# A nanobody against the gamma subunit of dissimilatory sulfite reductase

The nanobody covers a surface of bacterial dissimilatory-type sulfite reductase subunit gamma made up of the N-terminal strands, the loop that follows them and nearby helices. All structures here are predicted, and each outcome comes from a computed assessment of the interface, not from measurement.

Target sequence: MAQLEVEGKVFEVDGDGFLTDPAVWNDDVAKLFAKYDGIEDLSEKHWAVVRIIRKNFEEKGNAPMIRTICQETGLKLREIYELFPLGPARGACRVAGLPKPDGCV

Starting nanobody: QVQLVESGGGLVQTGGSLRLSCAASGRIDSRYLMGWFRQAPGKEREFVSSILWNIDFRFYANSVKGRFTISRDNAKNTVYLQMNSLKAEDTAVYYCAAGYREIWSFPPESEYKYWGQGTQVTVSS

Numbering is sequential along each chain, with no antibody scheme applied. At the start, the binder's Leu52, Phe57 and Phe59 in CDR2 gather around target Tyr36, while the backbones of binder Arg58 and Tyr60 hydrogen-bond to those of target Glu5 and Gln3. CDR3 reaches target Gly15, Asp16, Tyr36 and Leu86.

All substitutions are in the binder. Each mutant is built on and compared with the reference, the best design up to that point.

## 1. Phe57Lys + Phe59Trp + Pro107Leu

This mutant scores far below the starting design. In the reference, Phe57 lies against target Leu4, Val6, Leu32, Lys35 and Tyr36, Phe59 meets Leu4 and Tyr36, and Pro107 in CDR3 only grazes Tyr36. The mutant cannot be placed reliably on the target. A charged lysine on that mostly nonpolar patch is a plausible cause, though the substitutions are not separated.

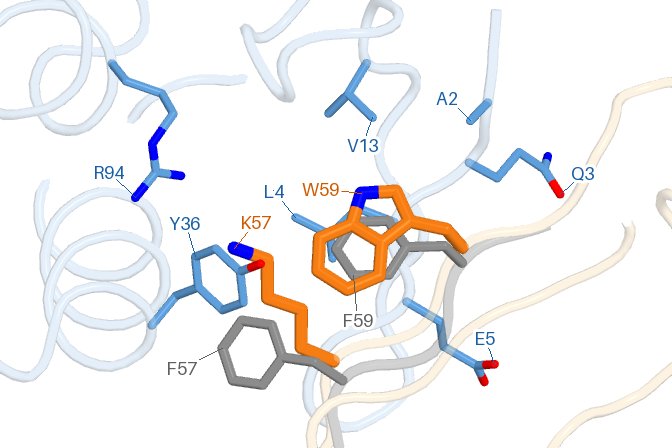
Phe57Lys and Phe59Trp near target Leu4, Val13 and Tyr36, with old side chains in gray, new ones in orange and target residues in blue. Only one of the repeated predictions is pictured each time, with dashes for its possible hydrogen bonds; some don't hold up in repeat predictions, and the text doesn't count them.

## 2. Arg58Lys

Arg58Lys leaves predicted binding about the same, so the reference stays. Lysine keeps the backbone hydrogen bond with target Glu5 and also rests against that residue. The bond needs no particular side chain, and the positive charge is preserved.

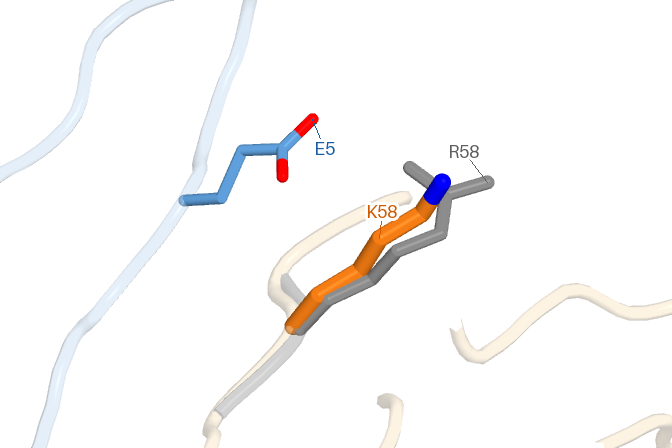
Arg58Lys beside target Glu5.

## 3. Asp56Glu + Phe57Pro + Ile103Leu

Together these are predicted to weaken binding greatly. In the reference, Asp56 in CDR2 skims target Glu5 and Val6, and Ile103 in CDR3 leans on target Leu86. No dependable binding position emerges for the mutant. Two substitutions are conservative, which casts suspicion on Pro57: it removes the aromatic ring and constrains the backbone beside the pairing with the target strand.

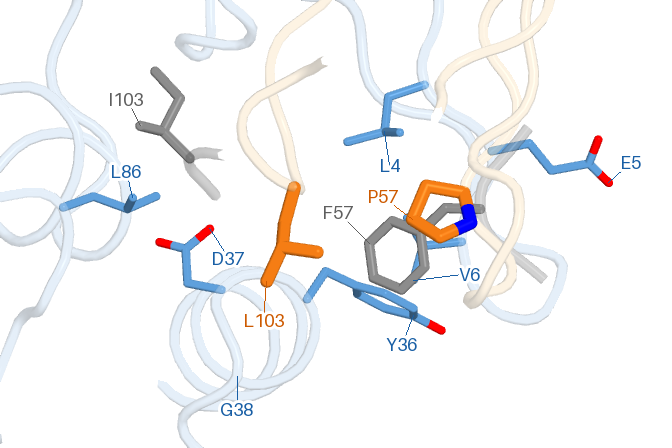
Phe57Pro and Ile103Leu with target Leu4, Val6, Tyr36 and Leu86.

## 4. Pro107Asp

The mutant ranks level with the reference and is not kept. Proline's slight contact with target Tyr36 gives way to aspartate against target Gly15. Binder Trp104 settles against target Tyr36 and Arg94, while binder Ser105 loses its backbone hydrogen bond to Tyr36, so gains and losses may cancel.

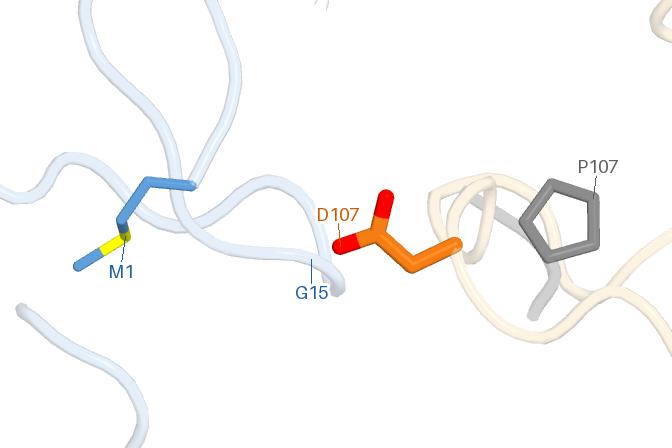
Pro107Asp near target Met1 and Gly15, with the old binder superimposed on the new pose.

## 5. Asp56His + Phe57Ile + Trp104Phe

This combination ranks far lower than the reference. Asp56 and Trp104 touch the target only lightly beforehand, the latter at Tyr36, Asp37 and Leu86, and the mutant's placement is too uncertain to interpret. Isoleucine keeps position 57 hydrophobic, but its shorter, branched side chain may not span the patch as a ring does.

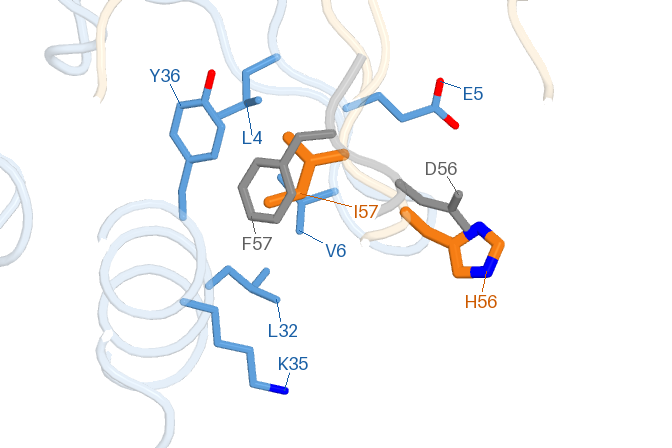
Phe57Ile and Asp56His near target Leu4, Glu5, Val6, Leu32, Lys35 and Tyr36.

## 6. Arg58Tyr

Tyrosine here is predicted to impair binding. It keeps the backbone bond and lies against target Glu5, and binder Phe106 gains contact with target Ala2, but the salt bridge from framework Lys65 to target Glu12 disappears. Since lysine is tolerated at 58, losing a positive charge near Glu5 may matter.

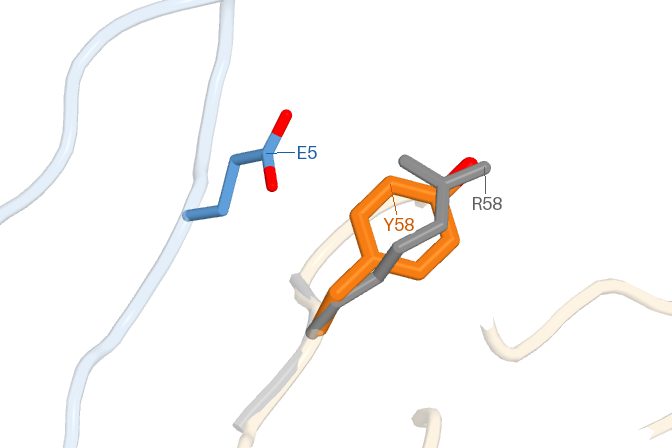
Arg58Tyr beside target Glu5.

## 7. Arg58His

Arg58His also scores below the reference. The backbone bond to target Glu5 persists, binder Phe106 picks up target Gly17, and binder Ser105 loses its bond to target Tyr36. That loss carries no net cost in mutant 4, so a likelier explanation is that mostly neutral histidine complements Glu5 less well than arginine or lysine.

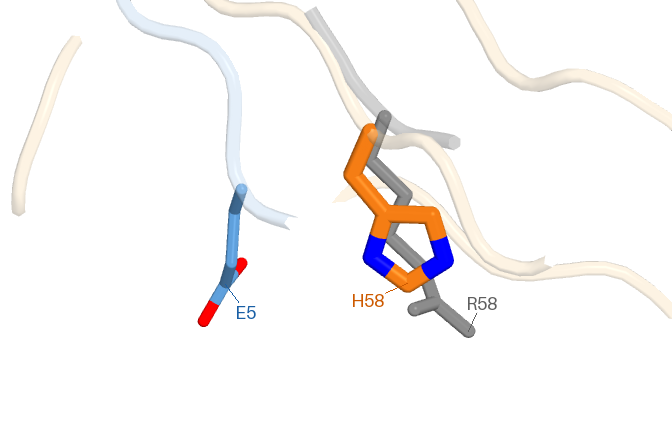
Arg58His beside target Glu5.

## 8. Ile55Leu + Arg58Lys + Arg101Lys

These substitutions are predicted to strengthen binding, and the mutant becomes the reference. In CDR2, Ile55 has no consistent contact, whereas leucine reaches target Lys35. In CDR3, Lys101 keeps arginine's hydrogen bond to the backbone of target Tyr36 and adds close contact with that residue. Lys58 still pairs with target Glu5 and is neutral alone, so the gain probably comes from position 55, 101 or both.

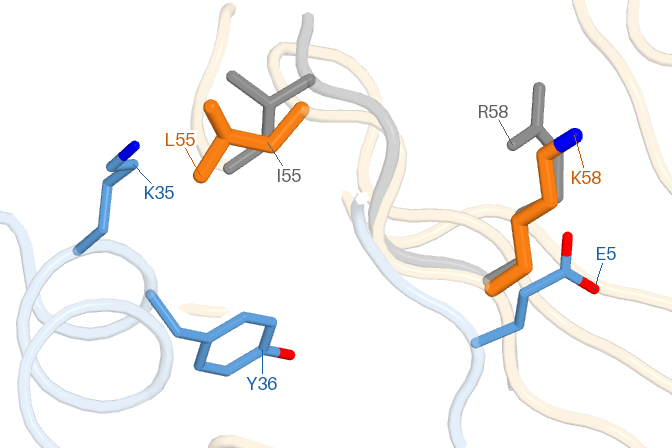
Arg58Lys and Ile55Leu with target Glu5, Lys35 and Tyr36.

## 9. Leu52Gly + Phe57Tyr + Phe106Tyr

The mutant ranks lower than the new reference. Glycine gives up Leu52's contact with target Tyr36, and Tyr57 holds target Val6 but releases Leu4, Leu32 and Tyr36. Tyr106 hydrogen-bonds to the backbone of target Met1 and Ala2 while leaving Asp14 and Gly17. Binder Leu55 and Lys101 also lose their contacts, suggesting that the new bonds do not repay a loosened hold around target Tyr36.

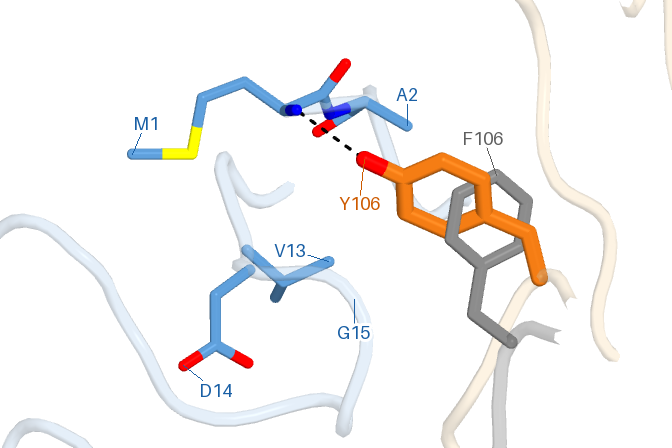
Phe106Tyr near target Met1, Ala2, Asp14 and Gly15, with the old binder superimposed on the new pose.

## 10. Phe57Ile + Lys58Tyr + Arg101-site change Lys101Phe

A large drop in binding is predicted for this mutant. It alters the ring over the target's hydrophobic patch, the positive charge near target Glu5 and the lysine bonded to target Tyr36, and it yields no trustworthy complex. Tyr58 is unfavorable alone and Ile57 also appears in mutant 5, so several losses may add up.

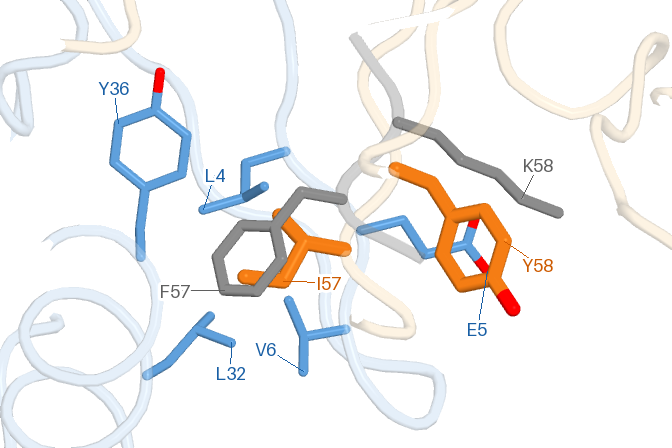
Phe57Ile and Lys58Tyr near target Leu4, Glu5, Val6, Leu32 and Tyr36.

## 11. Trp104Arg

Trp104Arg is predicted to improve binding and is carried forward. Tryptophan sits against target Asp16 and Arg90, while arginine lies near the like-charged Arg90, which would ordinarily be unfavorable. Elsewhere, binder Asn62 gains contact with target Met1 and binder Phe106 with Asp16. A flexible, polar side chain may let CDR3 settle better, but the contacts at 104 do not explain the gain.

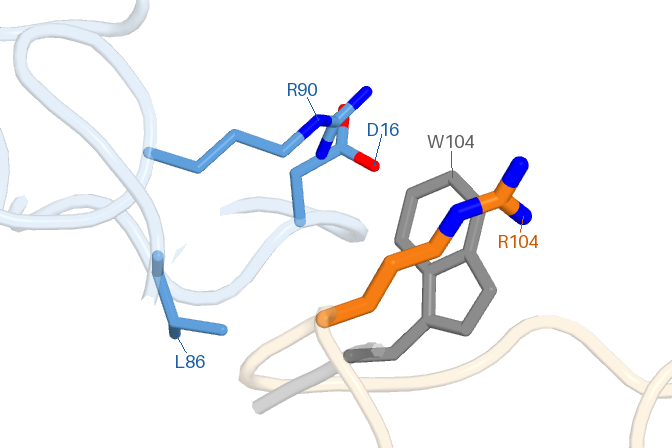
Trp104Arg with target Asp16, Leu86 and Arg90.

## 12. Leu55Ile + Arg104Trp + Lys113Ile

This mutant scores well below the reference, by a large margin. Ile55 loses leucine's light touch on target Lys35. Trp104 returns to target Asp16 and Arg90 and makes a backbone hydrogen bond to Tyr36, but binder Phe59 leaves target Val13 and binder Ser105 loses its bond to target Arg94. Undoing earlier substitutions probably contributes, although position 113 in CDR3, with no consistent target contact either way, could act indirectly.

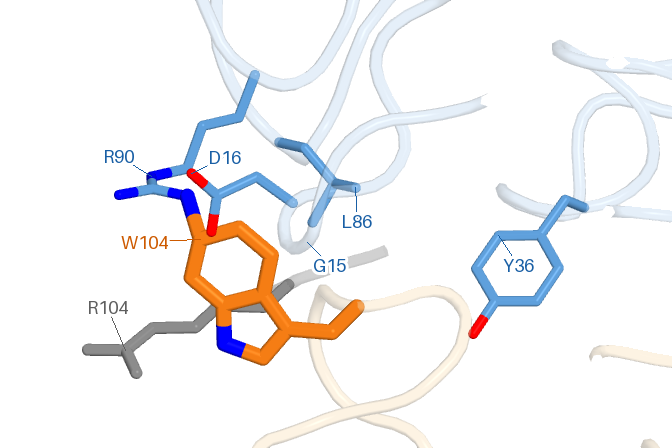
Arg104Trp with target Gly15, Asp16, Tyr36, Leu86 and Arg90.

## 13. Asp56Tyr + Ser105Ile + Phe106Asp

The three are predicted to diminish binding sharply. In the reference, Asp56 is peripheral, Ser105 hydrogen-bonds to target Tyr36 and Arg94, and Phe106 covers target Gly15 and Asp16. The mutant has no well-defined position on the target. Isoleucine lacks serine's hydroxyl, and Asp106 would put a negative charge beside Asp16, so either could disrupt CDR3.

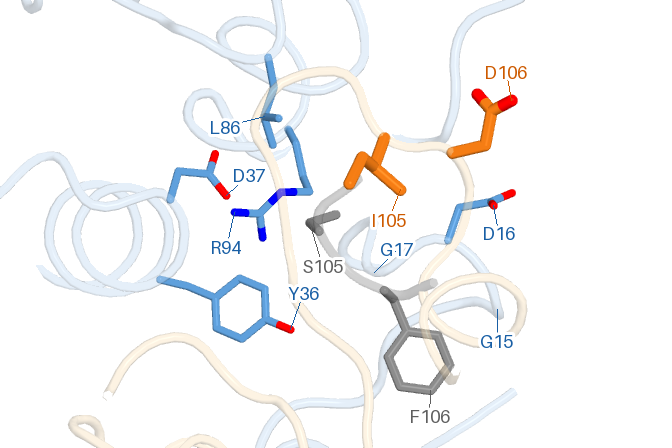
Ser105Ile and Phe106Asp near target Gly15, Asp16, Tyr36 and Arg94, with the mutant superimposed on the earlier pose.

## 14. Leu52Pro

With proline at 52, the mutant ranks higher and takes over as the reference. Proline keeps leucine's contact with target Tyr36, which binder Leu55 now meets as well. Binder Phe106 gains target Asp14, while binder Ser105 loses its close contacts with Tyr36 and Arg94, including the bond to Arg94. Proline may stiffen CDR2 while still offering the nonpolar surface that glycine lacks.

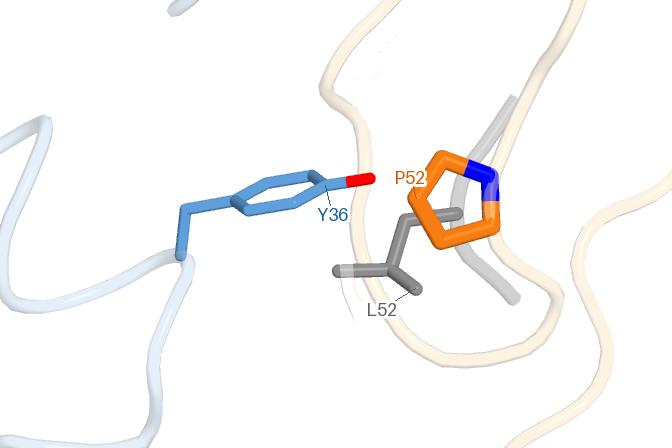
Leu52Pro beside target Tyr36.

## 15. Pro107Asp

On this background, Pro107Asp again scores about even with the reference and is dropped. Aspartate sits closer to target Gly15 than proline does, and binder Arg104 gains contact with target Tyr36. Position 107 appears to accept either residue.

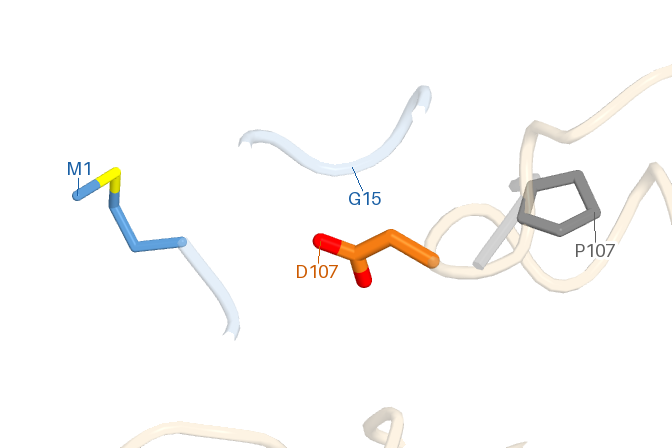
Pro107Asp near target Met1 and Gly15, with the old binder superimposed on the new pose.

## 16. Lys58Arg + Phe59Asn + Phe106Ile

These substitutions are predicted to impair binding severely. Arg58 preserves the backbone bond with target Glu5. Phe59 lies against target Leu4, Val13 and Tyr36, whereas the small, polar asparagine only brushes Gln3, Leu4 and Val13. Ile106 keeps target Gly15 but loses Ala2 and Asp14. Removing one or both rings is the probable cause.

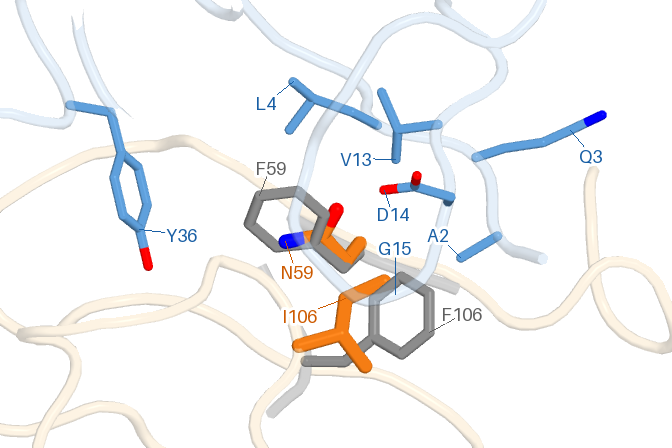
Phe106Ile and Phe59Asn with target Ala2, Leu4, Val13, Asp14, Gly15 and Tyr36.

## 17. Met34Leu + Lys58Arg + Ile103Gly

This set is predicted to boost binding and becomes the reference. Position 34 in CDR1 makes no consistent target contact before or after, and Arg58 keeps the bond with target Glu5. Ile103 only grazes target Tyr36, while glycine comes lightly against Asp16, Gly17, Tyr36, Asp37, Leu86 and Arg94. Binder Ser105 gains target Gly15, and binder Phe57 loses target Lys35. Glycine may let CDR3 lie closer, but an internal effect of Leu34 cannot be excluded.

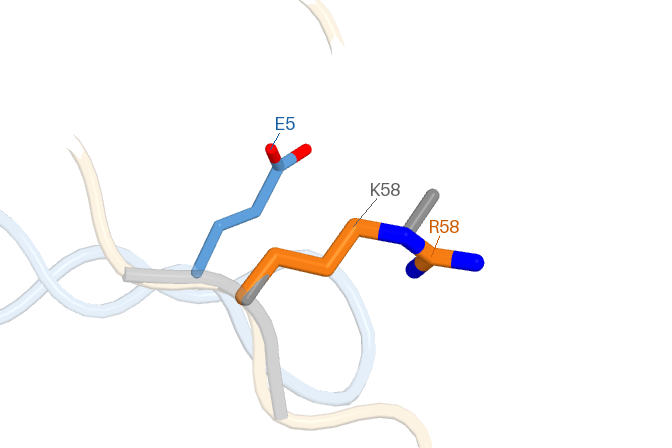
Lys58Arg beside target Glu5.

## 18. Gly103Asp

Gly103Asp ranks lower, leaving the reference unchanged. Aspartate rests on target Leu86 and makes a backbone hydrogen bond to Arg90, replacing glycine's broad, light contact. A carboxylate may be poorly suited beside hydrophobic Leu86 and near the target's acidic Asp16 and Asp37.

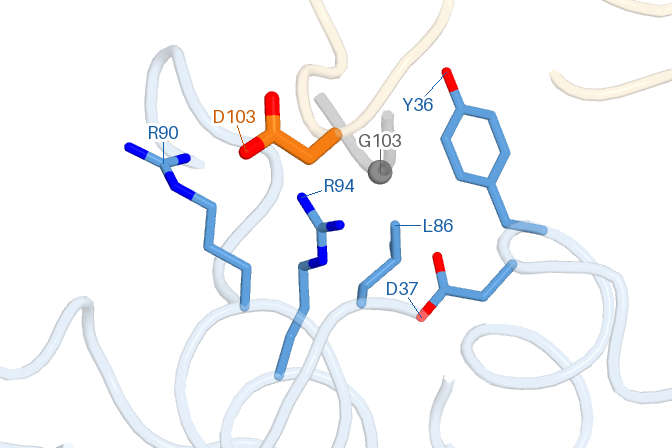
Gly103Asp with target Tyr36, Asp37, Leu86, Arg90 and Arg94.

## The final design

Mutant 17 is the best overall and ranks far higher than the start, with a confidently predicted interface. It carries Met34Leu + Leu52Pro + Ile55Leu + Arg101Lys + Ile103Gly + Trp104Arg, with position 58 back at arginine.

Final nanobody: QVQLVESGGGLVQTGGSLRLSCAASGRIDSRYLLGWFRQAPGKEREFVSSIPWNLDFRFYANSVKGRFTISRDNAKNTVYLQMNSLKAEDTAVYYCAAGYKEGRSFPPESEYKYWGQGTQVTVSS

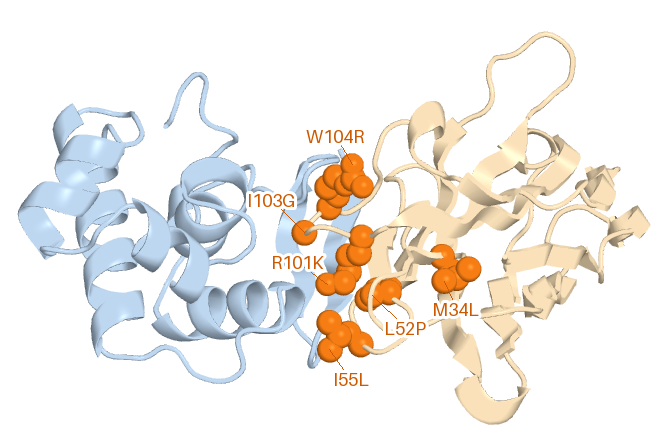
The final complex, with the target in pale blue, the binder in pale orange and side chains that differ from the start as orange spheres.

## What the predictions favor

The predictions favor a nonpolar cluster around target Tyr36, formed by binder Pro52, Leu55, Phe57 and Phe59, with Lys101 bonding to the tyrosine's backbone. The two phenylalanines extend this cover over target Leu4, Val6, Val13 and Leu32. Alongside, binder positions 58 and 60 pair through their backbones with target Glu5 and Gln3, and arginine or lysine suits 58 better than tyrosine or histidine.

In CDR3, the preferred arrangement has Ser105 and Phe106 lying along target Asp14 and Gly15 and hydrogen-bonding to the backbone there. Glycine is favored over aspartate at 103, and arginine over tryptophan at 104 despite nearby target Arg90. Position 107 takes proline or aspartate.

The changes to avoid are loss of the positive charge at 58, aspartate at 103, and replacement of Phe57, Phe59 or Phe106. Every mutant that alters one of those rings ranks lower, although each carries other substitutions too.